# Side-chain substitutions in a minibinder against an Amycolatopsis CdiI immunity protein domain

The target was a CdiI immunity protein domain-containing protein from Amycolatopsis.

Target sequence: MNEHASPEEQRVDALRDLVQCRRPVRDAVAVLAGYKWDSDVELVNLTRADATRVLRGYLSGALTAEEAQRWAEALEVRDDVGREQGFEDELTEFVFEMATPEVAGTLTSQRAEQWLNAFGRNTAEDCRS

Starting binder sequence: SRRERELRERIKELEEELEALMREKEETILLLAEILKALGVSEEERFKISFKVHQIFEDIKKRVKREKRRVKRELAQ

Predicted complex (target, then binder):
Amino acid sequence: MNEHASPEEQRVDALRDLVQCRRPVRDAVAVLAGYKWDSDVELVNLTRADATRVLRGYLSGALTAEEAQRWAEALEVRDDVGREQGFEDELTEFVFEMATPEVAGTLTSQRAEQWLNAFGRNTAEDCRS
Amino acid sequence: SRRERELRERIKELEEELEALMREKEETILLLAEILKALGVSEEERFKISFKVHQIFEDIKKRVKREKRRVKRELAQ
Repeated sequence: MNEHASPEEQRVDALRDLVQCRRPVRDAVAVLAGYKWDSDVELVNLTRADATRVLRGYLSGALTAEEAQRWAEALEVRDDVGREQGFEDELTEFVFEMATPEVAGTLTSQRAEQWLNAFGRNTAEDCRS
Repeated sequence: SRRERELRERIKELEEELEALMREKEETILLLAEILKALGVSEEERFKISFKVHQIFEDIKKRVKREKRRVKRELAQ
């Protein structure tokens, strides 16, 4: 019975797969292609923790710069993905920068570290050395 | 009915407008980046300007979405 997720629950789970990088970005995007991008409500939120996870994945080599770009592009176009309360402006700018390398340049290790520092000023997660 | 058909046509027009806005934003930001580069504007300033343009397009899109919601409510009676 719990295995019969409603279409809405399936959409939320697919969004979490993308936002939290639970699956390869390409696979998560392919699943979401079956759902509308627009919504009257935000179903999941992009958080600083999610952004940090992508940035660390890039720095470790688990994600390429191209994969990070595709992740950001997929999030930016969707109305059903909101932003962490209190950090909407920062996360919106972050997503735009990542999604728009023609303006901002391709993601670099230096830039990824700068974003990690910016997000870490408001959390303790950033300091593991 | 005729009214219902008119409302569905209006929704389709608004959806097409949203798609056009997304394409127009992309084209505008790319052209803007080239112009600013040719004018010698720094990368940092080019980004700030482009992000502001992005936000302007998002505000326009929000207005179109509000109109679409209003039409959808009328169609639902």

All structures and binding effects described here were inferred by computation rather than measured.

## Met22Gln

The Met22Gln design was predicted to bind the target about as well as the starting binder. Met22, in the binder's first helix, lay against target Trp37 and Val77, whereas glutamine reached only Val77. The tryptophan contact seemed dispensable here, but with nothing gained, methionine stayed.

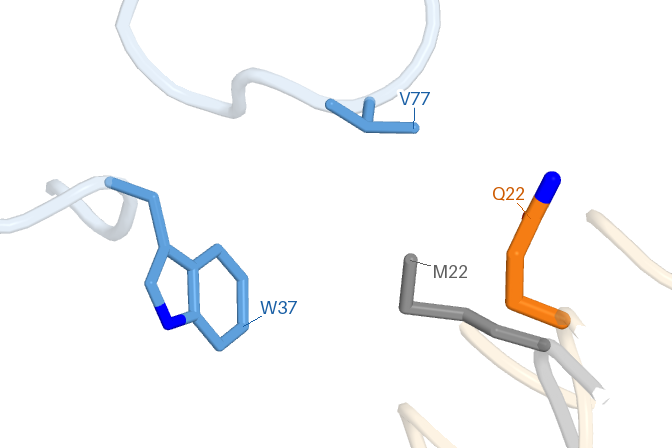
Met22Gln, with the old side chain in gray, the new one in orange, and target Trp37 and Val77 in blue. The close-ups each come from a single predicted structure, whose polar contacts are dashed; the description keeps to bonds found in a majority of the models.

## Leu30Met

After Leu30Met, the binder's computed affinity was on a par with that of the starting design. Leucine and methionine both rested on target Glu102 from the first helix, suggesting that either medium-sized nonpolar side chain could fill the role. Leucine was retained.

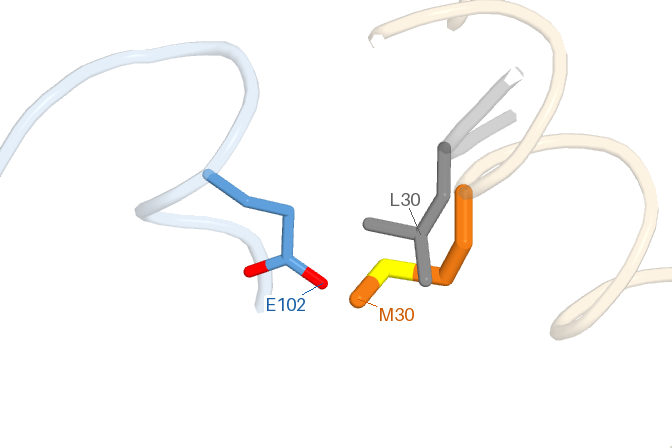
Leu30Met beside target Glu102.

## Phe47Asn/Lys65Tyr

Modelled binding after Phe47Asn/Lys65Tyr deteriorated sharply from the starting level. In the binder's second helix, Phe47 had nestled among target Glu93, Phe96, Glu97, Val103 and Ala104, while binder Lys65 had formed a salt bridge with target Asp79. The new design could not be placed reliably and was dropped. Losing the aromatic ring, the positive charge or both could have been responsible.

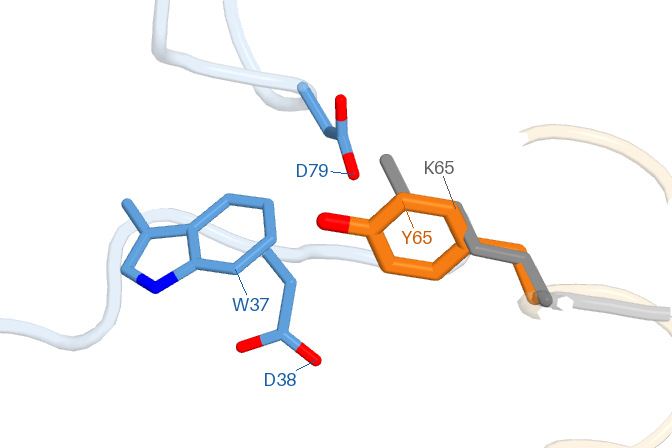
Lys65Tyr, with the variant overlaid on the earlier design's pose, near target Trp37, Asp38 and Asp79.

## Ala33Trp

Ala33Trp was expected to weaken the starting complex greatly. Ala33, in the binder's first helix, had only grazed target Glu102 and Val103, and with tryptophan no dependable binding arrangement emerged. There was probably too little room for a bulky indole ring, so alanine stayed.

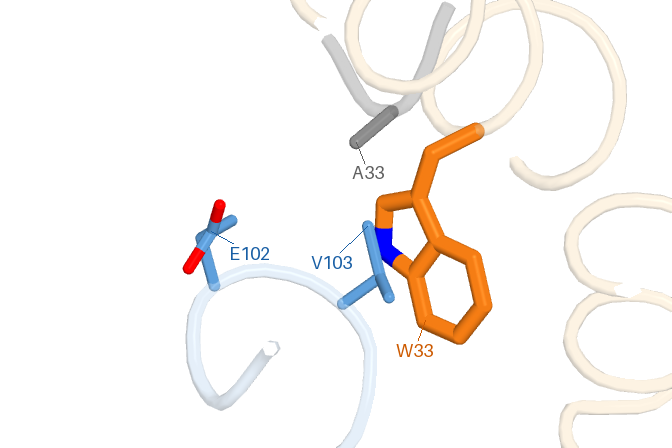
Ala33Trp with target Glu102 and Val103.

## His54Asp

After His54Asp, the binder was predicted to bind more loosely than the starting design. Histidine, on the second helix, had leaned against target Glu76 and Phe96. Aspartate still touched Phe96 but brought a negative charge close to Glu76, and repulsion between the carboxylates plausibly explained the loss. It was discarded.

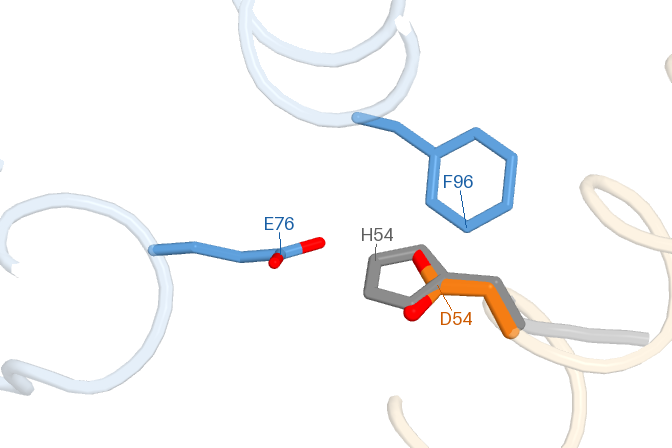
His54Asp next to target Glu76 and Phe96.

## Lys68Arg

The Lys68Arg design was predicted to bind more avidly than the starting binder. Lysine, late in the second helix, had formed a salt bridge with Asp38 in an acidic target loop. Arginine paired with both Asp38 and Asp40, probably because its broad guanidinium group could span neighboring carboxylates. This became the best design so far.

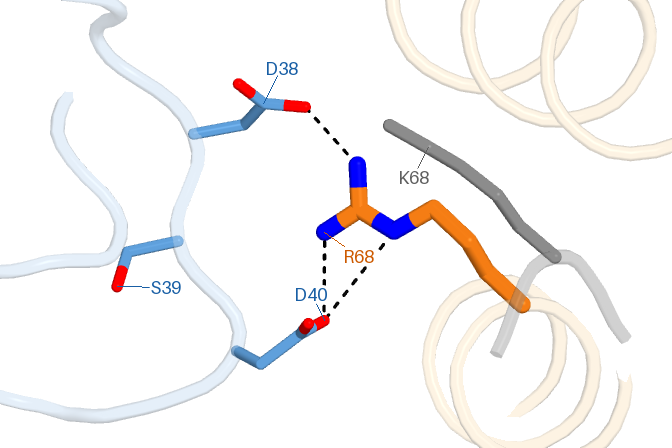
Lys68Arg with target Asp38, Ser39 and Asp40.

## Lys37Gln/Glu43Asp

After Lys37Gln/Glu43Asp, computed affinity roughly matched that of the best design so far. Binder Lys37, in the first helix, had brushed target Glu102, and binder Glu43, in the second, had skimmed target Val103 and Ala104. Neither replacement held a lasting contact, suggesting that these peripheral interactions mattered little. Neither was kept.

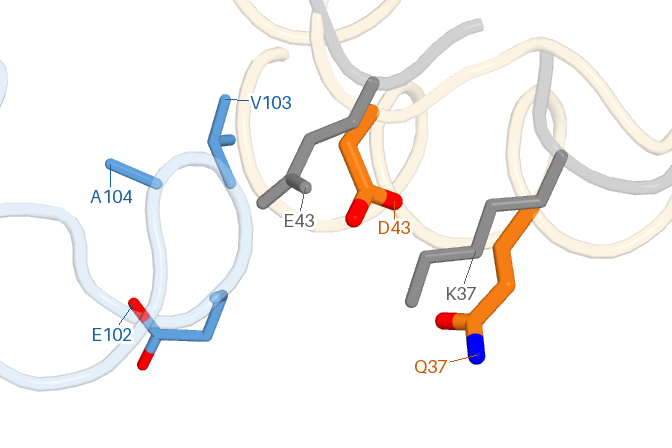
Lys37Gln/Glu43Asp with target Glu102, Val103 and Ala104.

## Arg68Glu

Predicted binding after Arg68Glu fell far below that of the best design so far. The salt bridges to target Asp38 and Asp40 vanished, and binder Lys65 no longer rested against target Asp79. Glutamate found no stable partner, as might be expected of a negative side chain facing an acidic loop. Arginine was retained.

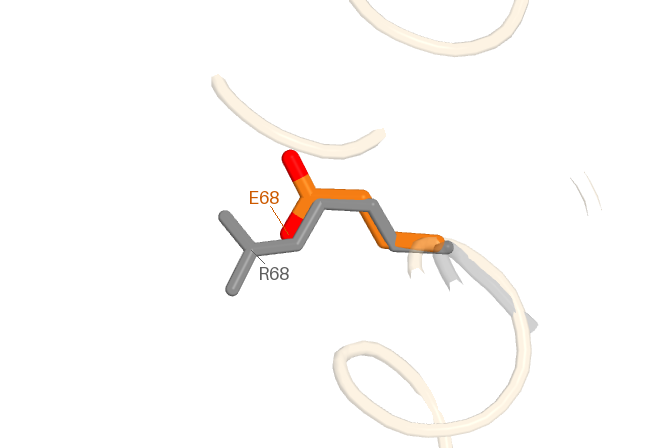
Arg68Glu, with the old binder overlaid on the new pose and no target residue close enough to draw.

## Phe51Ile

Phe51Ile was expected to weaken the complex relative to the best design so far. From the second helix, phenylalanine had covered target Thr92, Glu93 and Phe96, but isoleucine missed Thr92. The shorter, branched side chain apparently covered this target helix less well than a flat ring, and it was not adopted.

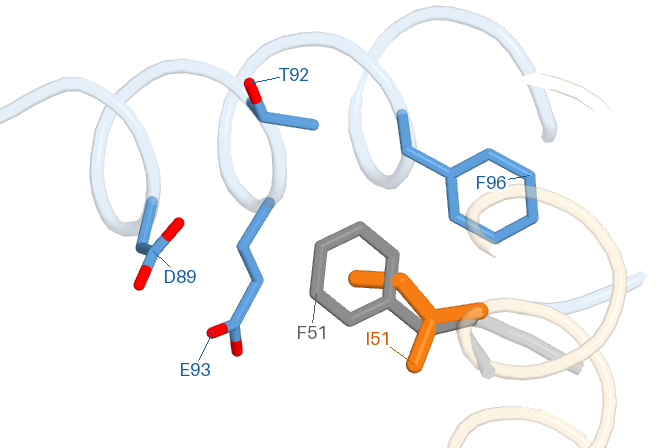
Phe51Ile with target Asp89, Thr92, Glu93 and Phe96.

## Ile29Val

After Ile29Val, the binder was predicted to hold on about as tightly as the best design so far. Valine, though a carbon smaller, preserved this first-helix position's contact with target Phe96. The extra carbon seemed to matter little, and isoleucine stayed.

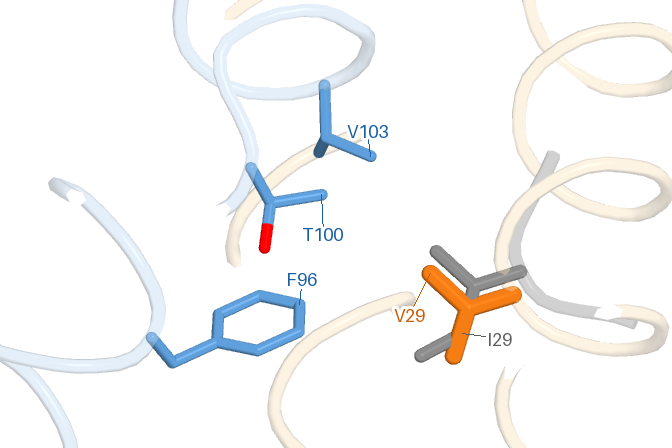
Ile29Val with target Phe96, Thr100 and Val103.

## Ile29Tyr

The Ile29Tyr design was predicted to bind about as well as the best design so far. Like isoleucine, tyrosine lay against target Phe96, so the position appeared tolerant of size. Among other shifts, binder His54 gained a hydrogen bond to target Glu76, while binder Glu58 brought a like charge near that same residue. Such changes may have offset one another, and the substitution was left behind.

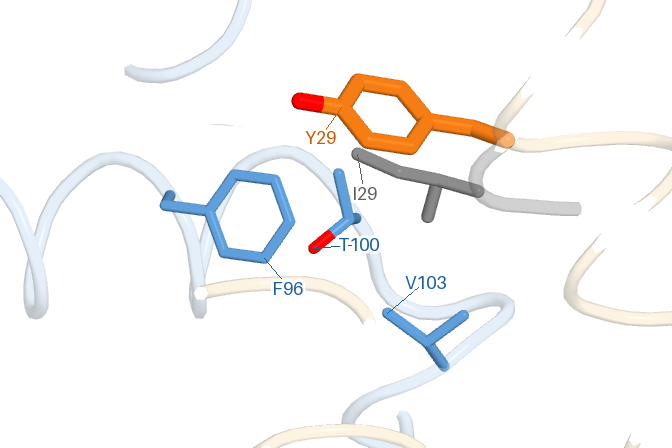
Ile29Tyr with target Phe96, Thr100 and Val103.

## His54Tyr

After His54Tyr, the binder showed a computed gain in affinity over the best design so far. Tyrosine kept histidine's contacts with target Glu76 and Phe96 and added a hydrogen bond to Glu76. An aromatic ring bearing a donor seemed to suit this partly nonpolar, partly acidic patch, where aspartate had fared poorly. The gain came even though binder Glu58 drew near target Glu76 and binder Ser50 left target Phe96. Tyr54 was carried forward with Arg68.

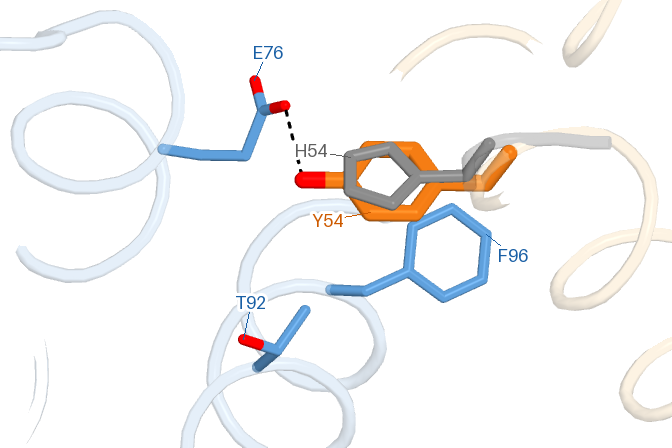
His54Tyr with target Glu76, Thr92 and Phe96.

## Arg68Tyr

Modelled binding after Arg68Tyr deteriorated greatly against the best design so far. Tyrosine touched target Asp38 but could not replace the salt bridges to Asp38 and Asp40. Binder Met22 also parted from target Trp37, and binder Lys61 from target Asp79. Together with the glutamate result, this suggested that position 68 needed positive charge, so arginine stayed.

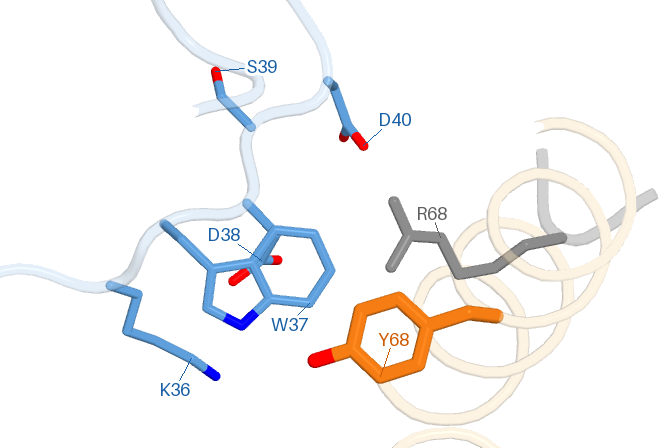
Arg68Tyr beside target Lys36, Trp37, Asp38, Ser39 and Asp40.

## Leu30Tyr/Lys61Asn

Leu30Tyr/Lys61Asn was expected to give a much weaker complex than the best design so far. Binder Leu30 had rested on target Glu102, and binder Lys61, in the second helix, had lain against target Asp79 in a salt bridge. Neither replacement engaged the target steadily. Either loss could have mattered, and the pair was rejected.

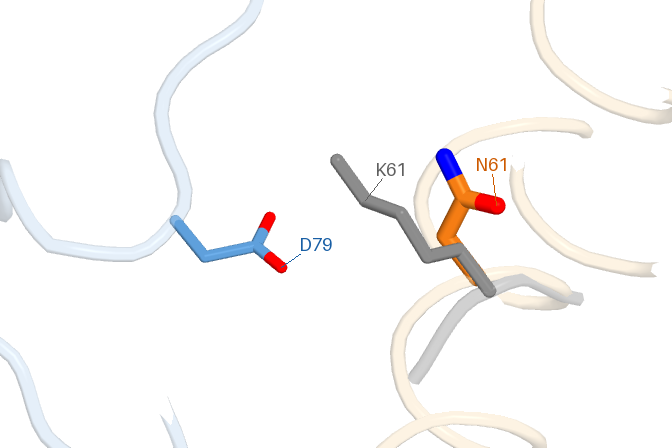
Lys61Asn with target Asp79.

## Phe47Tyr/Tyr54Met

After Phe47Tyr/Tyr54Met, the binder was predicted to bind far more loosely than the best design so far. Binder Tyr47 kept phenylalanine's contacts and added a hydrogen bond to target Glu93. Binder Met54 still touched target Phe96 but lost Glu76, whose salt bridge with binder Lys25 also disappeared. Disengaging from target Glu76 was a plausible cause, though this design could not separate the substitutions. Both were dropped.

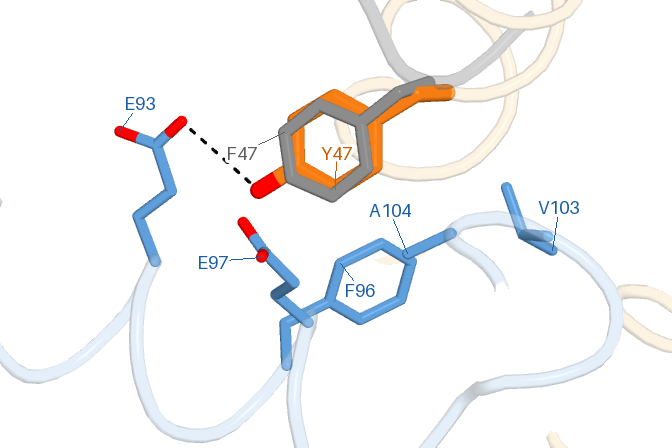
Phe47Tyr among target Glu93, Phe96, Glu97, Val103 and Ala104.

## Arg2Leu/Leu18Val

The Arg2Leu/Leu18Val design was predicted to bind more avidly than the best design so far. Both positions lay in the first helix, and position 2 had no persistent target contact before or after. Leu18 had only grazed target Asp38, whereas valine settled against target Trp37. Binder Glu15 also gained a salt bridge with target Lys36, although it approached the like-charged Asp38. The new nonpolar contact may have helped, but neither substitution was tested alone. Both were carried forward.

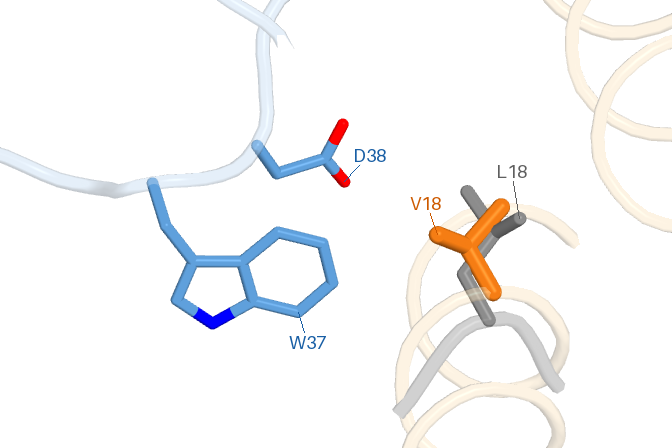
Leu18Val with target Trp37 and Asp38.

## Val18Tyr

After Val18Tyr, the binder showed a computed loss in affinity relative to the best design so far. Tyrosine stayed against target Trp37 and added a hydrogen bond to Asp79. However, binder Glu15 lost its salt bridge with target Lys36, and binder Met22 slipped off target Val77. The larger ring may have unsettled its neighbors, so valine stayed.

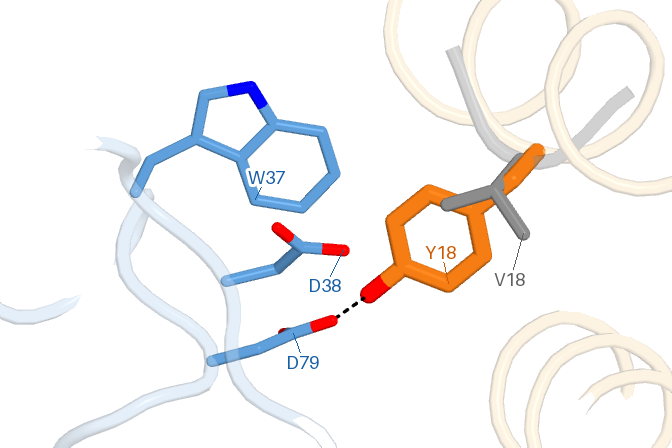
Val18Tyr with target Trp37, Asp38 and Asp79.

## Phe47Tyr

Predicted binding after Phe47Tyr alone deteriorated relative to the best design so far. Tyrosine formed hydrogen bonds with target Glu93 and Glu97 but lost Val103. The links from binder Glu15 to target Lys36 and from binder Lys65 to the backbone of target Ser39 also broke. A hydroxyl must shed water to enter an interface, and its new bonds perhaps did not repay that cost. This suggested that Phe47Tyr had contributed to the earlier loss alongside Tyr54Met. Phenylalanine was retained.

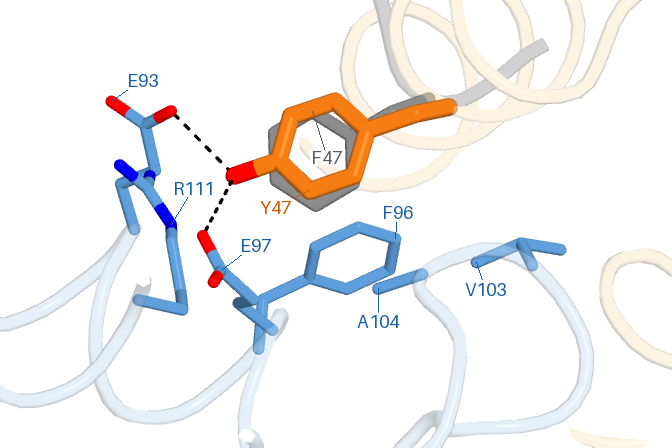
Phe47Tyr with target Glu93, Phe96, Glu97, Val103, Ala104 and Arg111.

## The final design: Arg2Leu/Leu18Val/His54Tyr/Lys68Arg

The best design overall carried Arg2Leu/Leu18Val/His54Tyr/Lys68Arg. It was predicted to bind far better than the starting binder, and its interface was modelled with confidence.

Final binder sequence: SLRERELRERIKELEEEVEALMREKEETILLLAEILKALGVSEEERFKISFKVYQIFEDIKKRVKRERRRVKRELAQ

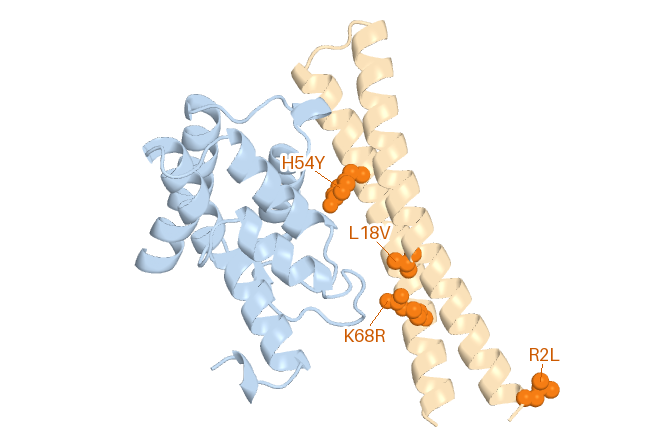
The whole final complex, with the target in pale blue, the binder in pale orange and the side chains that differ from the start as orange spheres.

## What the predictions favored

Around target Phe96, the predictions favored aromatic side chains on the binder's second helix: phenylalanine at 47 and 51, and tyrosine at 54, where it could hydrogen-bond to target Glu76. The acidic target loops called for positive charge, especially arginine at 68 facing Asp38 and Asp40. Binder Lys61 and Lys65 paired with target Asp79, though neither was changed alone.

On the first helix, valine was preferred to tyrosine at 18, beside target Trp37. Other positions were more forgiving: 22 accepted glutamine, 29 valine or tyrosine, and 30 methionine.

The predictions argued against acidic residues at 54 or 68, tyrosine at 68, tryptophan at 33 and isoleucine at 51. They also warned against judging a substitution by its hydrogen bonds alone, since tyrosine at 18 or 47 added such bonds while other contacts were lost and computed affinity fell.